Reshaping a nanobody against a Paracoccaceae acylphosphatase

The surface this nanobody covered on the Paracoccaceae acylphosphatase is made of two helices and a neighbouring strand. It offers a patch of leucines bordered by charged side chains, most of them acidic.

Target sequence: MAAIIHERFVLSGDVGAPEFPAWIARHAARLGLQARMGPRSAGRLELTVGGPPDLVDAMELGCSLGPIGVWVETVDRESIGPEGARNVP

Starting nanobody: QVQLVESGGGLVQAGGSLRLSCAASGRTSSIRQQGWFRQAPGKERDIVAAIRPGTDRLYYADSVKGRFTISRDNAKNTVYLQMNSLKPEDTAVYYCNALVYLGGNGPSRMSWGQGTQVTVSS

Structure prediction before any mutation:
């Protein structure tokens, strides 16, 4: 039985473009995943992603692409517990 | 560092088959995930398939499920994309990429190939 996993992605590089969060949201939606945007700056973007492991892997690979004007140099990911994944407003 | 080289693209009639290869060299033991993307004329580059070396974890975009197969030859550090029942809509530049650990189990760097053209004529 495949589990739902929750992970935090940290994208580093030239990632401050204002259209990048919307691009990420579209990519997550195409995969059927939930993604929640975290802190962002010109050089760093954090997000949390929840879903089946295979799709979370595909999401990570897709985030490295980005739209025109975005350059993702590195991706870091870490598993987060249920408390982190339930970070609801 | 990891270098990726795609090959196997070309012109094929609709219904035909092609096999793309993505040969990796360099720090290949540090590769943790590989995939294929494609970019059709006037479209954004989009994920086609992905594989995590050493596991059963695979992903296929809905538009290619049942027609395309991603696989990896671990000894050759080469990822393949077998493309069957090709349609004109599959016409695109196909890129492979890899997530490569920088120095351990921390952050990974993206590595991209140069791309290979696939043209499917009706």
């Amino acid at each position: 039985m495949a589990a739902i996993i929750h992970e935090r992605f940290v994208l580093s590089g030239d990632v401050g473009a204002p259209e990048f969060p919307a691009w990420i949201a579209r990519h997550a939606a195409r995969l059927g995943l939930q993604a929640r945007m975290g802190p962002r700056s010109a050089g760093r973007l954090e997000l949390t992603v929840g879903g089946p492991p295979d799709l979370v892997d595909a999401m990570e690979l897709g985030c490295s692409l980005g739209p025109i004007g975005v350059w993702v140099e590195t991706v870091d990911r870490e598993s987060i517990g249920p408390e982190g994944a339930r970070n609801v407003p | 560092q990891v270098q990726l080289v795609e090959s196997g693209g070309g012109l094929v009639q609709a219904g035909g088959s092609l096999r793309l290869s993505c040969a990796a060299s360099g720090r290949t033991s540090s590769i943790r995930q590989q995939g294929w993307f494609r970019q059709a004329p006037g479209k954004e580059r989009d994920i086609v398939a992905a594989i995590r070396p050493g596991t059963d974890r695979l992903y296929y975009a809905d538009s290619v499920k049942g027609r395309f197969t991603i696989s990896r030859d671990n000894a050759k550090n080469t990822v393949y994309l077998q493309m069957n029942s090709l349609k004109p809509e599959d016409t695109a530049v196909y890129y492979c990429n890899a997530l490569v650990y920088l120095g351990g189990n921390g952050p990974s760097r993206m590595s991209w190939g140069q791309g290979t053209q696939v043209t499917v004529s009706s």

The nanobody's framework lay across the target's Leu61 and Leu65, CDR1 and CDR2 faced the acidic stretch from Asp54 to Glu60, and CDR3 followed the strand from Glu73 to Asp76. Numbering is sequential along each chain, with no antibody scheme applied.

All structures and outcomes here were computed, and none has been tested experimentally. Each design added substitutions to the working design, meaning the best nanobody so far, and was compared with it.

1. Tyr59→Gly versus the working design: predicted weaker. This CDR2 tyrosine had rested against the target's Leu31, Leu55 and Ala58. Glycine has no side chain to cover that hydrophobic patch, which may be why the model could no longer place the nanobody reliably.

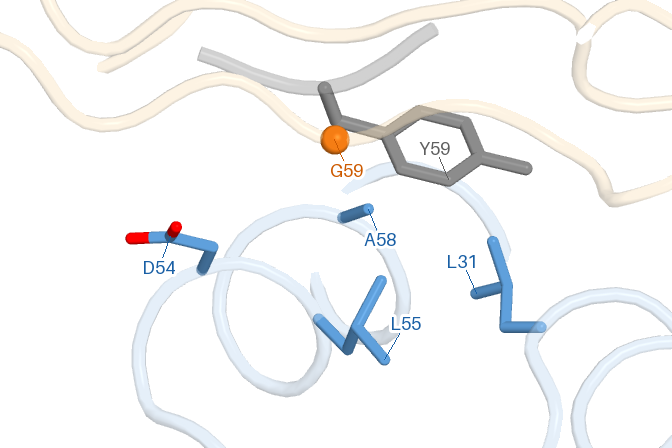
Tyr59→Gly near the target's Leu31, Asp54, Leu55 and Ala58, with the old side chain gray, the new residue orange and the target blue. Throughout, dashed lines are the polar contacts of just the one model drawn; the description keeps to bonds found in a majority of the models.

2. With Pro107→Gln, the nanobody was expected to bind less strongly. The CDR3 proline had leaned on the target's Asp76, and with glutamine the binding position became uncertain. Proline restricts the backbone, so a flexible replacement may have loosened the loop.

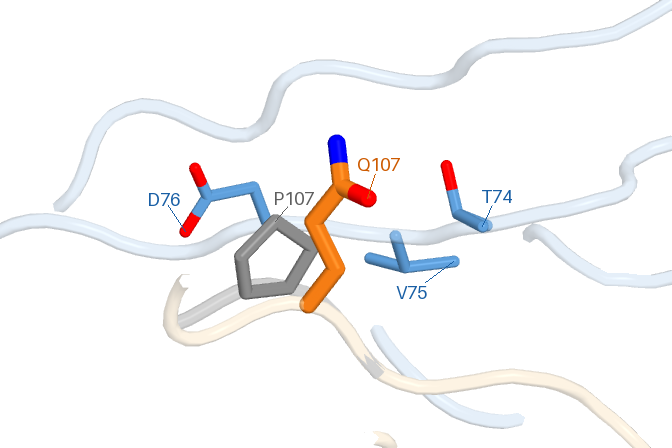
Pro107→Gln beside the target's Thr74, Val75 and Asp76.

3. My read on Pro107→Tyr: a predicted loss in affinity. Tyrosine touched the target's Asp76 just as proline had, so the contacts did not explain the drop. Both replacements fit the idea that proline's value lay in shaping the loop.

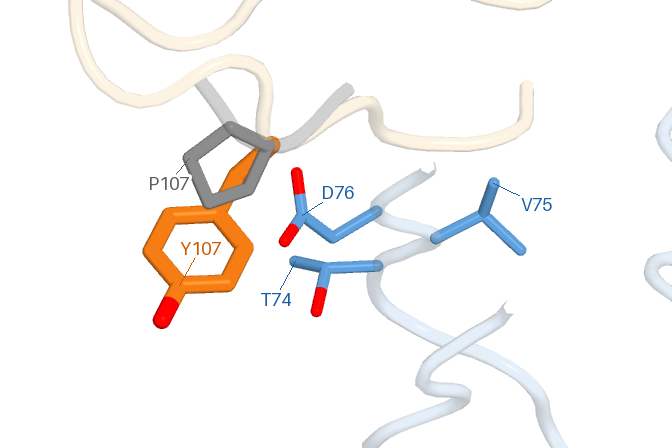
Pro107→Tyr beside the target's Thr74, Val75 and Asp76.

4. Leu102→Asn + Arg109→Leu gave a modelled grip less firm than the working design's. In CDR3, Leu102 had only grazed the target's Thr74, while Arg109 had formed a salt bridge with its Glu73. The variant had no dependable placement. Losing the charge pair was a plausible cause, though neither substitution was tried alone.

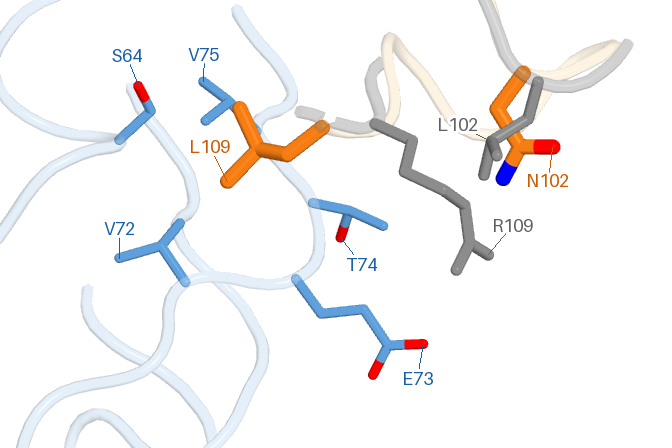
Leu102→Asn + Arg109→Leu laid onto the earlier design's pose, near the target's Ser64 and Val72 to Val75.

5. Gly106→Tyr against the working design: weaker in the prediction. This CDR3 glycine had made only faint contact with the target's Asp76, yet tyrosine left the docking uncertain. Glycine permits backbone angles that other residues resist, and the loop may have needed them.

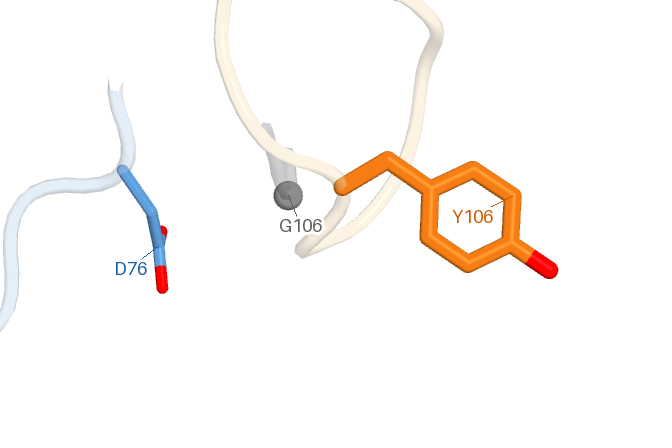
Gly106→Tyr near the target's Asp76.

6. Given Met110→Pro, the nanobody was predicted to bind more strongly. Methionine had lain against the target's Ser64 and Val75, whereas proline kept Ser64 and met Val72 instead. That exchange explained little, but the ring may have steadied CDR3 alongside the target's strand. This became the working design.

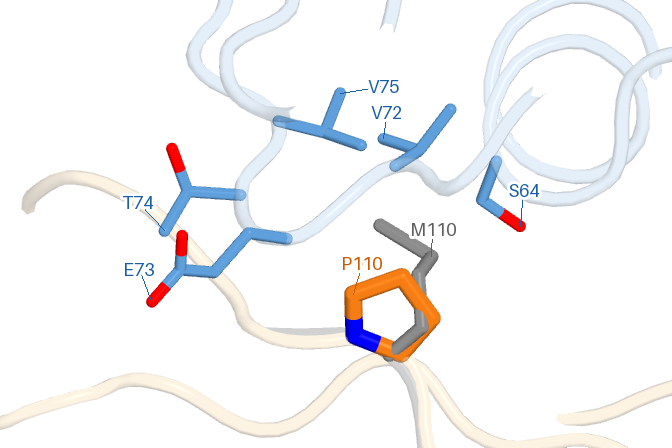
Met110→Pro near the target's Ser64 and Val72 to Val75.

7. For Tyr59→Gly + Gly106→Thr, I read the model as showing a loss in affinity. Gly59 merely brushed the target's Asp54 and Leu55, and Thr106 its Glu73 and Thr74. The nanobody's Ile47, Ala50 and Asp62 gained contacts with the target's Leu31, Ala58 and Arg30, respectively. However, CDR3 lost both Pro107's contact with Asp76 and Ser108's backbone hydrogen bond to Val75, while CDR2's Arg57 lost its bond to the Pro53 backbone. Loosening from the strand may have outweighed the gains.

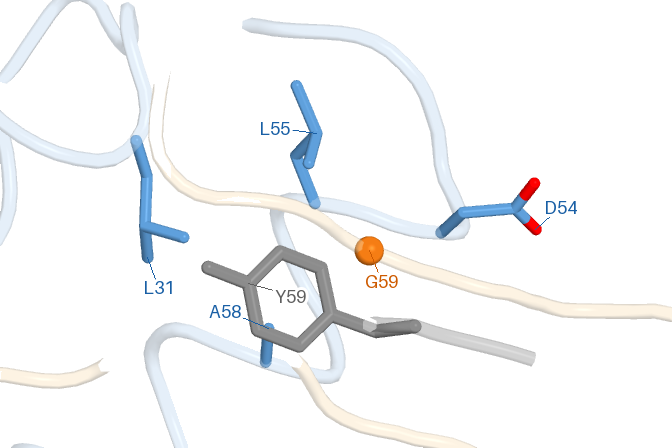
Tyr59→Gly near the target's Leu31, Asp54, Leu55 and Ala58.

8. Gly106→Ser produced a nanobody expected to hold the target less firmly. Serine skimmed the target's Asp76 much as glycine had. That even this small side chain carried a cost pointed toward the loop's backbone geometry.

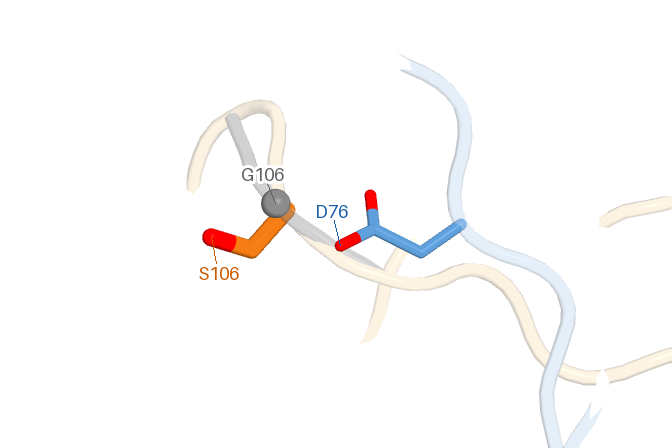
Gly106→Ser near the target's Asp76.

9. Gly106→Thr alone versus the working design: computed to be weaker. Contact with the target's Asp76 stayed marginal, so branched threonine offered nothing to offset any loop strain. It could therefore have contributed to the loss in design 7.

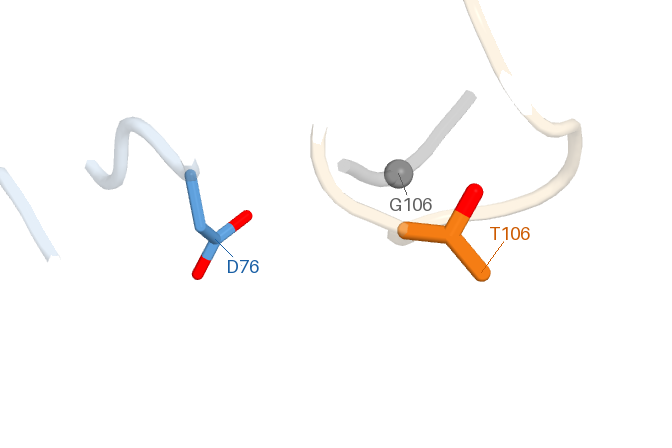
Gly106→Thr near the target's Asp76.

10. With Gly35→Trp + Arg109→Ser, binding was predicted to be less strong. At the end of CDR1, tryptophan pressed on the target's Leu61, which glycine had scarcely reached, but the nanobody's Phe37 lost contact with Leu61 and Gly62. Serine traded the salt bridge to the target's Glu73 for a hydrogen bond to its backbone. The bridge from the nanobody's Asp46 to Arg30 also disappeared. Crowding, lost charge pairing or both could have been responsible.

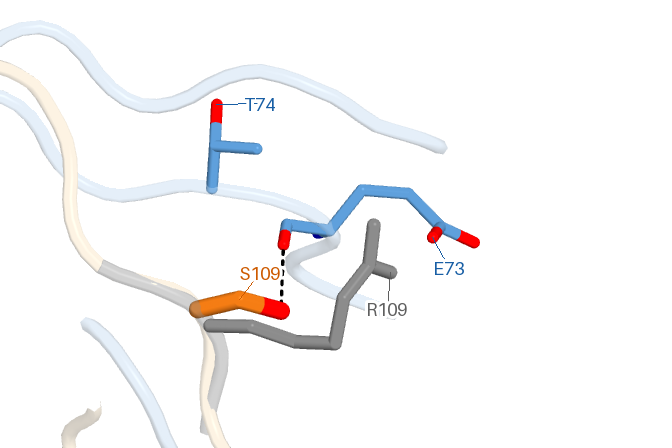
Arg109→Ser near the target's Glu73 and Thr74.

11. My take on Pro107→Arg + Ser108→Trp: a large predicted loss in affinity. Arginine still touched the target's Asp76 but formed no salt bridge, and tryptophan retained the backbone hydrogen bond to Val75. The contacts did not account for such a drop, although two bulky residues may have strained the loop.

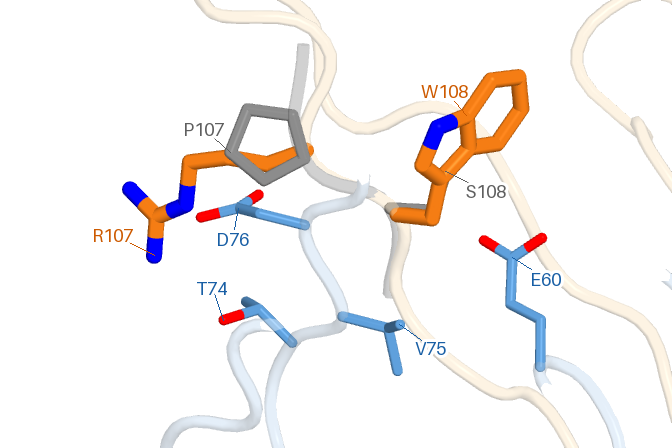
Pro107→Arg + Ser108→Trp near the target's Glu60 and Thr74 to Asp76.

12. Leu99→Arg yielded a far looser modelled grip than the working design's. This CDR3 leucine had nestled against the target's Glu60 and Leu61, and with arginine the model found no trustworthy arrangement. Despite the nearby acid, the site seemed to suit a compact hydrophobic group better than a long, charged one.

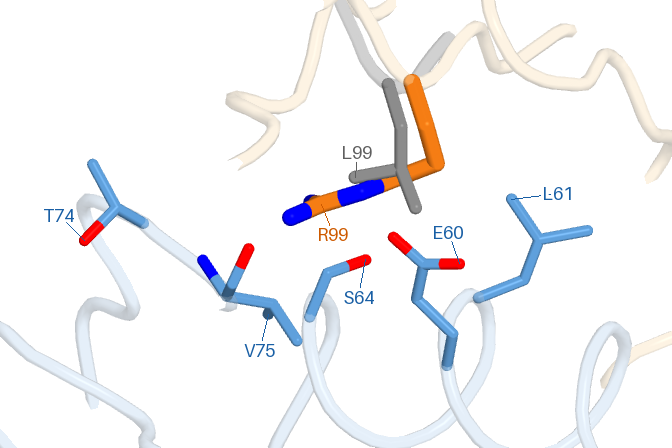
Leu99→Arg near the target's Glu60, Leu61, Ser64, Thr74 and Val75.

13. Arg52→Trp + Gly106→Arg against the working design: predicted much weaker. CDR2's Arg52 had paired with the target's Asp57, albeit close to the like-charged Arg77, while Gly106 had just grazed Asp76. The variant could not be placed with confidence. It removed both a salt bridge and a glycine already sensitive to change, so the blame could not be divided.

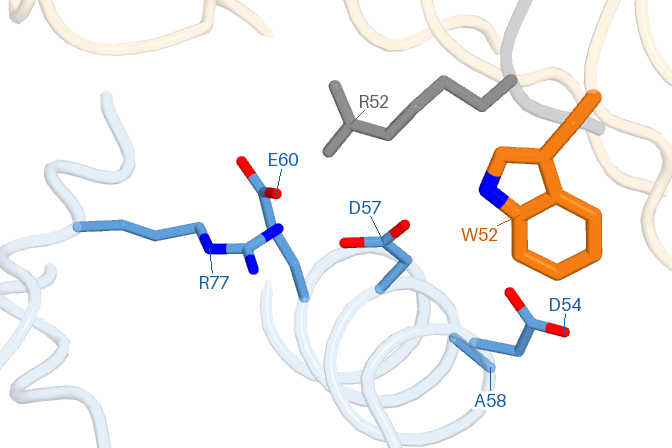
Arg52→Trp near the target's Asp54, Asp57, Ala58, Glu60 and Arg77.

14. Given Gly35→Leu, the nanobody was expected to bind far less strongly. Glycine had lightly touched the target's Leu61, and leucine left the binding position unresolved. The site may have had little room for a side chain, although size alone was no explanation, since the larger tryptophan had docked in design 10.

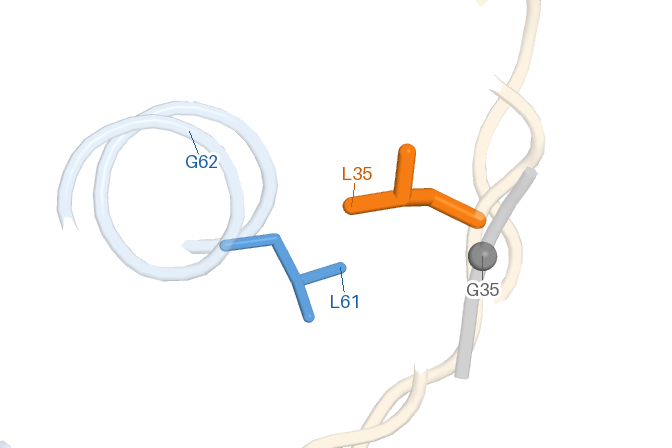
Gly35→Leu near the target's Leu61 and Gly62.

15. My read on Gln33→Leu: a predicted gain in affinity. This CDR1 glutamine had touched the target's Asp57 and hydrogen-bonded to its backbone. Leucine gave up that bond but spread across Asp57, Glu60 and Leu61. Elsewhere, the nanobody's Arg57 lost its backbone bond to Pro53, and its Asn97 left Leu61. Broader nonpolar coverage of the helix apparently more than compensated, and Leu33 joined Pro110 in the working design.

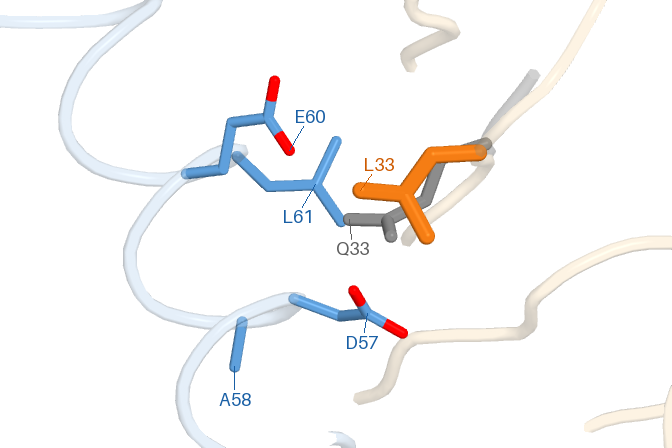
Gln33→Leu near the target's Asp57, Ala58, Glu60 and Leu61.

16. Leu33→Ile + Gln34→Lys made a nanobody predicted to grip much less firmly. Isoleucine kept the target's Asp57 and Leu61 but missed Glu60, while lysine, like glutamine, hardly reached Leu61. The nanobody's Asn97 regained contact with Leu61. Isoleucine's branching near the backbone or the added charge may have disturbed CDR1, but these modest contact changes left the size of the loss unexplained.

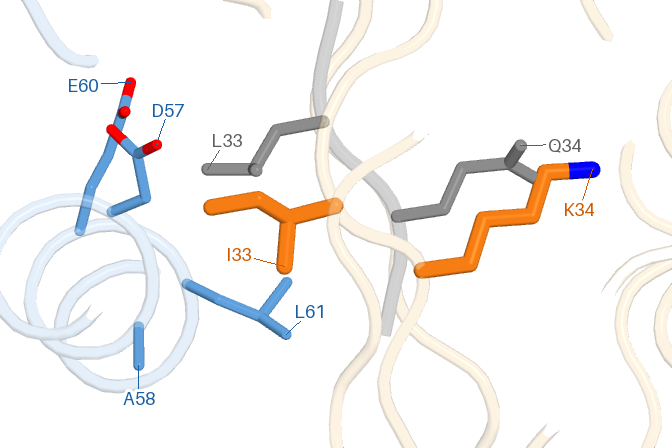
Leu33→Ile + Gln34→Lys near the target's Asp57, Ala58, Glu60 and Leu61.

17. Arg32→His + Tyr59→Gly versus the working design: predicted stronger. In CDR1, histidine replaced the salt bridge to the target's Glu60 with a hydrogen bond and removed a positive charge from beside its Arg77. Gly59 gave up tyrosine's packing and only brushed Asp54 and Leu55. In the framework, Ile47 moved from the target's His27 to Leu31, Arg45 gained hydrogen bonds with His27 and Gly66, and Phe37 left Leu61 and Gly62. Less repulsion and a resettled framework may have helped. Tyr59→Gly had lost in two other settings, but Arg32→His was never tried alone, so the gain belonged to the pair. Both were carried forward.

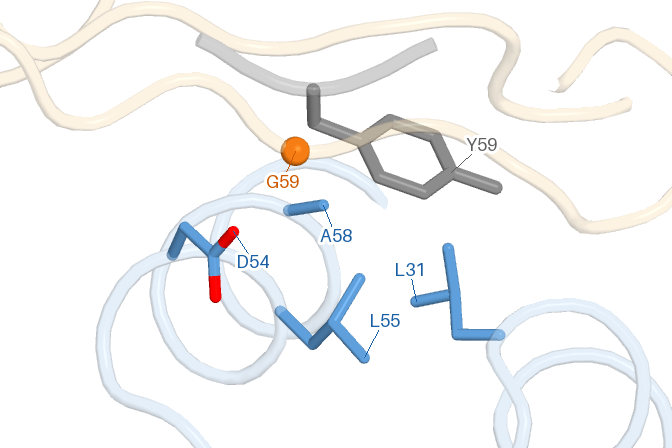
Tyr59→Gly near the target's Leu31, Asp54, Leu55 and Ala58.

The best design overall carried Arg32→His + Gln33→Leu + Tyr59→Gly + Met110→Pro. Its interface was modelled confidently, and it was predicted to bind far better than the starting nanobody.

Final nanobody: QVQLVESGGGLVQAGGSLRLSCAASGRTSSIHLQGWFRQAPGKERDIVAAIRPGTDRLGYADSVKGRFTISRDNAKNTVYLQMNSLKPEDTAVYYCNALVYLGGNGPSRPSWGQGTQVTVSS

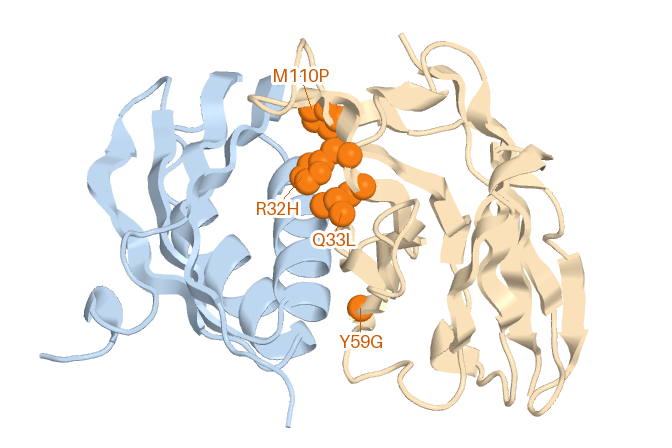
The final complex, with the target pale blue, the nanobody pale orange and the side chains that differ from the start as orange spheres.

For this target, the predictions favor a hydrophobic centre. The nanobody's Leu33 and Leu99 covered the target's Glu60 and Leu61, Ile47 reached Leu31, Leu61 and Gly62, and Phe37 and Trp112 covered Leu65. Around that centre, they favor complementary charges: the nanobody's Arg52 and Arg57 against Asp57, Arg109 against Glu73, and Glu44 and Asp46 against the Arg26 and Arg30 patch. Most of these partners were never varied individually.

Along the target's strand, the predictions favor a CDR3 with glycine at 106, prolines at 107 and 110, and Ser108 hydrogen-bonded to Val75. Histidine at nanobody position 32 and glycine at 59 were favored together, with Leu33 and Pro110 already present. The changes to avoid, on this computed evidence, are side chains at 35 or 106, replacing Pro107, arginine at 99, and removing Tyr59 by itself.